# Fitting a minibinder to an Asp23/Gls24 protein

The surface in play is a mostly helical face of an Asp23/Gls24 family envelope stress response protein from Eubacteriales, with hydrophobic side chains bordered by charged ones. All structures and binding outcomes here are computed, and none is measured.

Target: MAQKNQYNAYTIYDDHTTGTVQIADEVAATIVALAATEVEGVASLGGNITHEKAARAGARALAKGVKAEITEGVISVRLIIIMKYGYNIPETTIKVQEKVKSALETMIGLEVAEVNVSVADVALDNDK

Starting binder: SNPEEEFAAKVERYSEIARVFLGDLLEVLGNEEASEQIVRNFFIFHFGEDGERVYREFMRALQ

Computed backbone of the complex, before any changes:
């Protein structure tokens, strides 16, 4: 017997959030990925997410480099980045934090509780 | 040396991203105004003062 009444308009936080909040988690992760990979010195996110891939990556791929948790309009972000060779890590990670915070505030109006950036690796650039 | 070509390339790149993004927002949110607002903010974020204009041209081209 098939059930036909699959209209899902409900509100629960990130493990049972409404479609809007659940979409906001994936939307927020996409925004984070786009913003972080625009920063000079960031080669990619964990999971090989480059700037060109970010919007079409989907939630599963993004989860390898971005964890975004939204509760009552406040977002906490954890990022894994791969650095380009030759960039100052503390300076770059601060720029990532600032860019990501600005993007979330500007684009979807979330208050940002934290942006935690982990540097997993440094990519080699064969071009001197 | 050719800022007009660089700007046009940026518009094309972000418009491709925005088409995917807007489609996903419309399907999941079911709210055209909210979806378009987020995409408008996307263009403002990436283009600053040019963002509103680029957004309007993007929306016009979708027709």
């Amino acid at each position: 017997m098939a059930q036909k009444n699959q209209y899902n308009a409900y509100t629960i936080y990130d493990d049972h959030t409404t479609g809007t909040v659940q979409i906001a988690d994936e939307v927020a992760a996409t925004i984070v990925a786009l913003a972080a990979t625009e920063v000079e010195g960031v080669a990619s996110l964990g999971g090989n997410i480059t700037h060109e891939k970010a919007a079409r990556a989907g939630a599963r791929a993004l989860a390898k480099g971005v964890k975004a948790e939204i509760t009552e309009g406040v977002i906490s972000v954890r990022l894994i980045i791969i650095m380009k060779y030759g960039y100052n890590i503390p300076e770059t990670t601060i720029k990532v934090q600032e860019k990501v915070k600005s993007a979330l505030e500007t684009m979807i109006g979330l208050e940002v509780a934290e942006v935690n950036v982990s540097v997993a690796d440094v990519a080699l650039d064969n071009d001197k | 040396s050719n800022p007009e070509e660089e700007f046009a390339a940026k518009v094309e790149r972000y418009s491709e991203i925005a088409r995917v993004f807007l489609g996903d927002l419309l399907e999941v949110l079911g709210n055209e105004e909210a979806s378009e607002q987020i995409v408008r903010n996307f263009f403002i974020f990436h283009f600053g003062e040019d963002g509103e204009r680029v957004y309007r041209e993007f929306m016009r081209a979708l027709q």

Each design changes the template, the best binder so far. Changed residues belong to the 63-residue binder, and their contact partners to the target.

## F42→L

F42, in helix 2, rests on target L34 and M107. With leucine there, which way would binding move? Upward, the prediction says. L42 keeps only M107, but the binder shifts and its R13 forms a salt bridge with target E38, perhaps explaining the gain. This becomes the template.

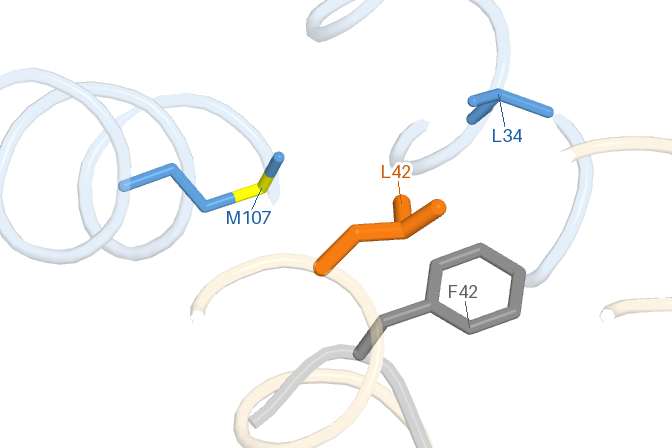
F42→L near target L34 and M107, with the old side chain gray, the new orange and the target blue. Only one of the repeated predictions is pictured each time, with dashes for its possible hydrogen bonds; only those that persist from model to model count as bonds in the text.

## Q37→R and H46→E

In helix 2, Q37 has no lasting contact and H46 grazes target L34, A35 and E38. Does this pair improve binding or spoil it? Predicted binding improves, and both changes are kept. The binder shifts, bringing its F45 against target T106. Still, R37 finds no partner, E46 sits near the like-charged target E38, and the R13 bridge disappears, so the contacts explain little.

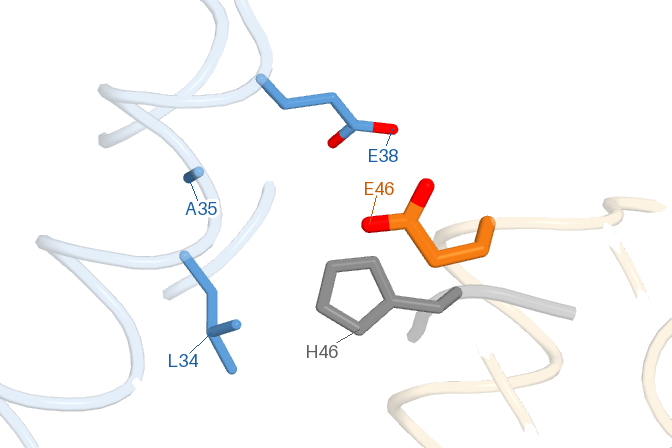
H46→E beside target L34, A35 and E38.

## Y14→E, E16→R, D24→L and L42→I

In helix 1, Y14 hydrogen-bonds to target E38 and H51, E16 pairs with R56, and D24 brushes A55 and R56. L42 touches M107. Do these changes raise, lower or preserve binding? They lower it sharply in the model, leaving no reliable placement. Repulsion may contribute, with E14 facing target E38 and R16 facing R56.

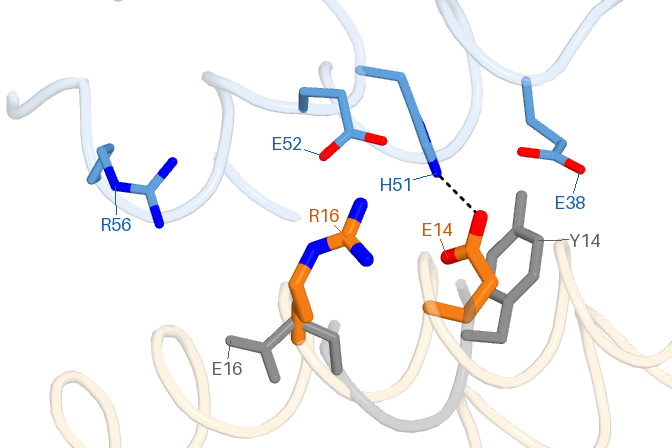
Y14→E and E16→R with target E38, H51 and R56.

## Y14→E, I17→F, A34→F and F45→A

Y14 bonds to target E38 and H51, I17 meets L34 and H51, and A34 is free. F45 lies across target K99, S102, A103, T106 and M107. True or false: this set costs binding? True, heavily, by prediction, and the docking becomes uncertain. Alanine cannot cover the phenyl ring's broad patch, one of several possible causes.

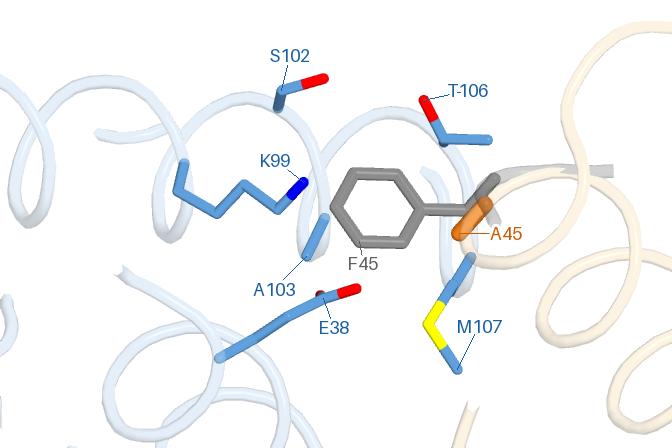
F45→A overlaid on the earlier pose, near target K99, A103 and M107.

## I17→T, R37→Q, L42→F and E46→H

I17 contacts target L34 and H51. The other changes restore starting residues at the unpartnered R37, at L42 on target M107 and at E46 near E38. Do we lose affinity? Yes, predicted affinity falls. F42 regains target L34 and H46 meets E38, but T17 only skims its neighbors. Weaker packing and the undoing of earlier gains could both matter.

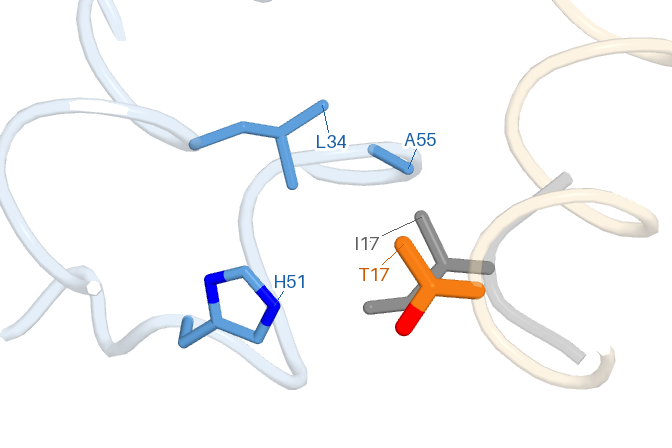
I17→T among target L34, H51 and A55.

## Y14→Q, V28→E, L29→R and E46→L

Y14 bonds to target E38 and H51, V28 and L29 graze V27, and E46 neighbors E38. Where would these changes send binding? Far downward, in the model. Q14 keeps only the H51 bond, and the shifted binder loses its E16 bridge to target R56. The new charges at 28 and 29 brush target I23 and I12, probably poor company for them.

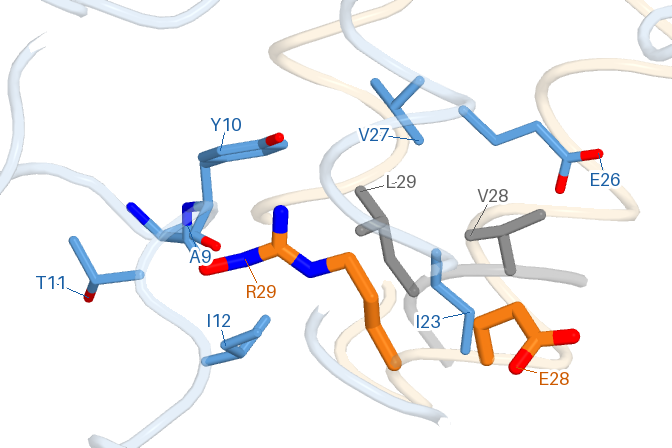
V28→E and L29→R near target I12, I23 and V27.

## F21→Y, L25→Y, L42→F and F45→L

F21 sits on target T30 and I31, L25 on V27, L42 on M107, and F45 on the helix carrying M107. Does this reshuffle help or hurt? It is predicted to hurt badly, and no dependable pose emerges. The tyrosines may push hydroxyls into nonpolar contacts, while L45 offers less surface.

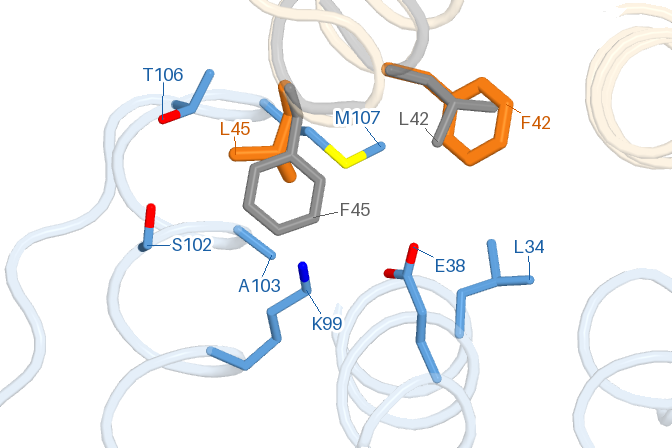
F45→L and L42→F overlaid on the earlier pose, near target L34, A103 and M107.

## F21→Q and L42→Y

Consider just F21, on target T30 and I31, and L42, on M107. Does binding rise, fall or hold? Computed binding falls steeply, with no convincing complex. Both changes bring polar groups to greasy contacts, so either could be responsible.

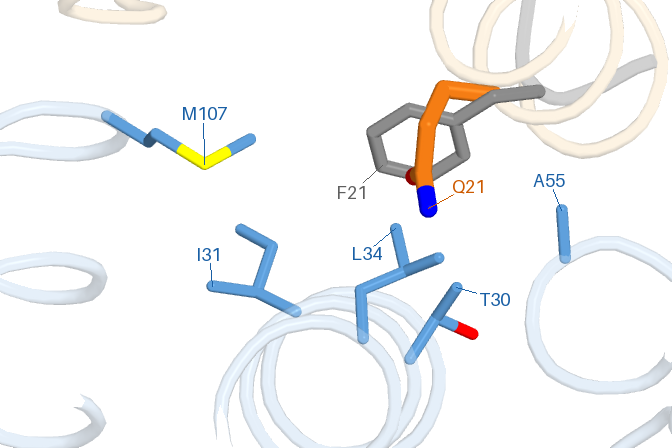
F21→Q overlaid on the earlier pose, near target T30 and I31.

## I17→L, V20→Y, D24→I and F45→E

I17 touches target L34 and H51, V20 and more faintly D24 touch A55 and R56, and F45 covers the patch around A103. Is it true that these changes sacrifice binding? Yes, the predicted loss is large and the pose unresolved. A carboxylate replacing the ring at 45 is a plausible culprit, though not isolated.

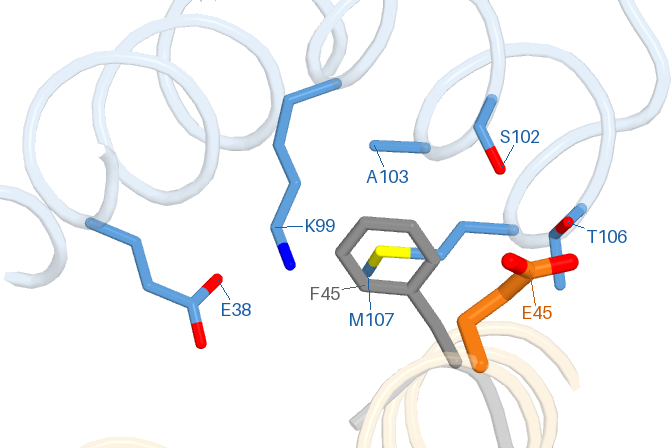
F45→E overlaid on the earlier pose, near target K99, A103 and M107.

## I17→T

I17 leans on target L34 and H51. With this change alone, do we lose affinity? Yes, a great deal in the model, along with any trustworthy pose. Threonine is branched like isoleucine but smaller and polar, suggesting that this spot needs nonpolar bulk.

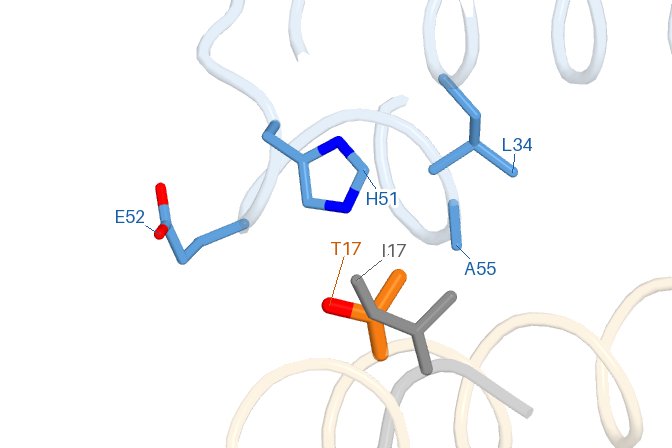
I17→T beside target L34 and H51.

## Y14→L, L29→R, I38→L and E46→Q

Y14 bonds to target E38 and H51, L29 grazes V27, I38 meets I108, and E46 lies near E38. Which way would binding go? Steeply down, by prediction, with no settled placement. Leucine cannot make tyrosine's side-chain hydrogen bonds, though the other changes may share the blame.

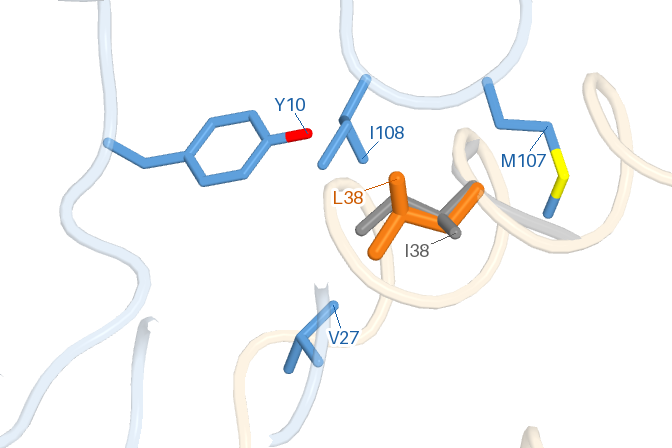
I38→L overlaid on the earlier pose, near target M107 and I108.

## A34→I

A34, in helix 2, has no regular partner. Does isoleucine improve or spoil binding? Neither, as far as the model can tell. I34 reaches I12 and V21 on the target's strands, so there is apparently room but little reward. The template keeps alanine.

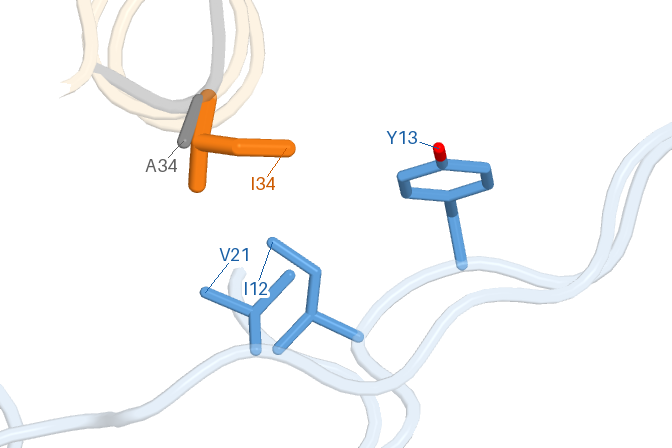
A34→I by target I12 and V21, with the old binder overlaid on the new pose.

## D24→Y, V28→I, A34→G and N41→Q

D24 brushes target A55 and R56, V28 brushes E26 and V27, A34 is free, and N41 hydrogen-bonds to the backbone of M107. Is binding raised, lowered or preserved? Greatly lowered, the model predicts. Y24 bonds to target E26 and I28 meets V27, but Q41 lacks the backbone bond, and the shift costs binder Y14 both hydrogen bonds. Those losses probably outweigh the gains.

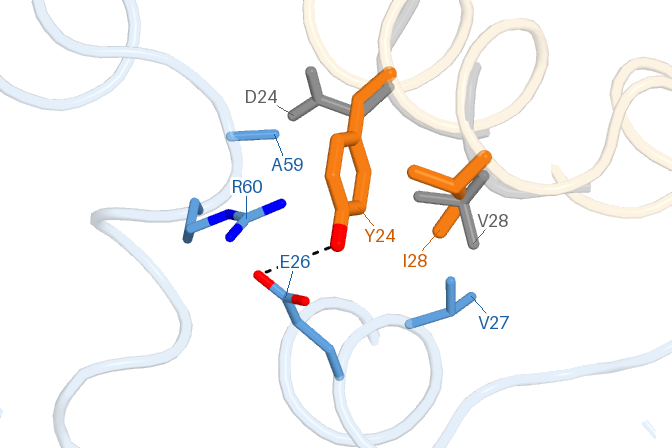
D24→Y and V28→I by target E26, V27, A59 and R60, with the old binder overlaid on the new pose.

## E16→R and V20→T

E16 pairs with target R56, and V20 rests on the same loop, at A55 and R56. True or false: these changes cost binding? True, predicted binding drops. The binder shifts, R16 settling on target A55 and T20 bonding to the backbone of A59. These contacts apparently fail to replace the old bridge and packing.

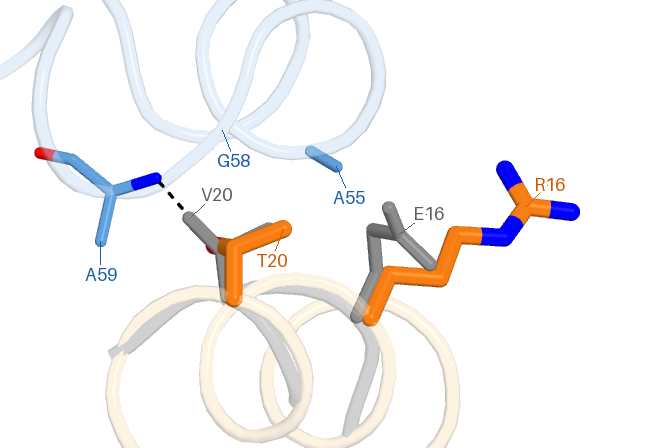
E16→R and V20→T by target A55, G58 and A59, with the old binder overlaid on the new pose.

## P3→E, D24→F, V28→A and L42→F

P3 has no steady partner, D24 skims target A55 and R56, V28 skims E26 and V27, and L42 touches M107. Do we lose affinity? No, predicted affinity rises greatly, making this the template. F24 lies across target E26, V27 and T30, while binder F21 adds L34, A55 and M107. This broader packing likely outweighs lost contacts, including the E16 bridge and Y14's bond to target H51, but no single change can be credited.

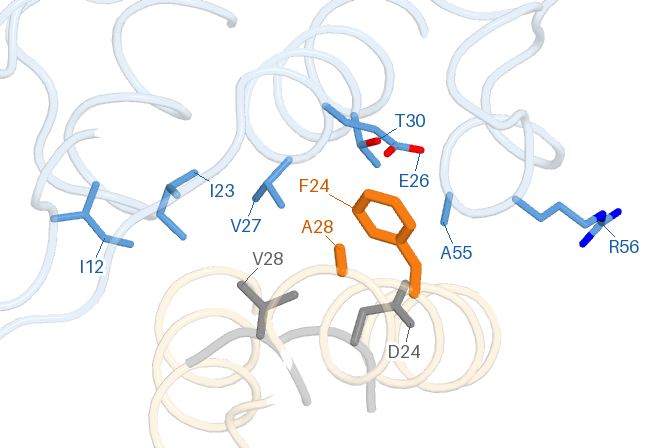
D24→F and V28→A near target E26, V27 and T30.

## V20→L

V20 contacts target A55 and R56. Which way would leucine move binding? Probably nowhere, as the prediction stays about level. L20 keeps R56 but gives up A55, so the extra carbon seems to buy nothing, and valine stays.

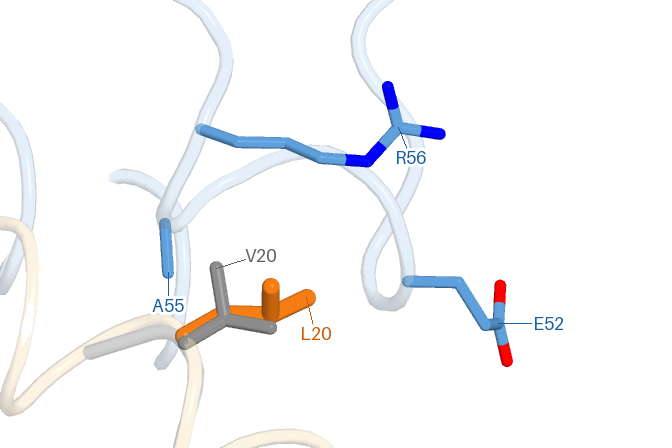
V20→L beside target A55 and R56.

## What the target wants

The best design carries P3→E, D24→F, V28→A, Q37→R and H46→E, with F42 restored. It has a confidently modelled interface and far better predicted binding than the start.

Final binder: SNEEEEFAAKVERYSEIARVFLGFLLEALGNEEASERIVRNFFIFEFGEDGERVYREFMRALQ

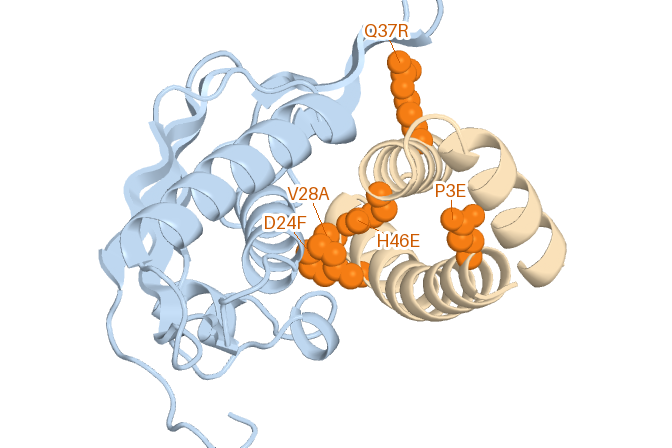
The final complex, with the target pale blue, the binder pale orange and side chains differing from the start as orange spheres.

The predictions favor broad hydrophobic coverage: binder F21 over target T30, I31, L34, A55 and M107, F24 over E26, V27 and T30, and F45 along the helix from K99 to M107. Binder I17 needs nonpolar bulk near target H51. Binder L25, L29, I38 and F42 extend the packing, while Y14 and N41 hydrogen-bond to target E38 and the M107 backbone. Binder positions 20 and 34 tolerate somewhat larger aliphatic side chains.

The predictions argue against threonine at binder position 17, replacing the rings at 14, 21 or 45, and charging the nonpolar edge at 28 and 29. Only the first warning rests on a lone change, so the others are less certain.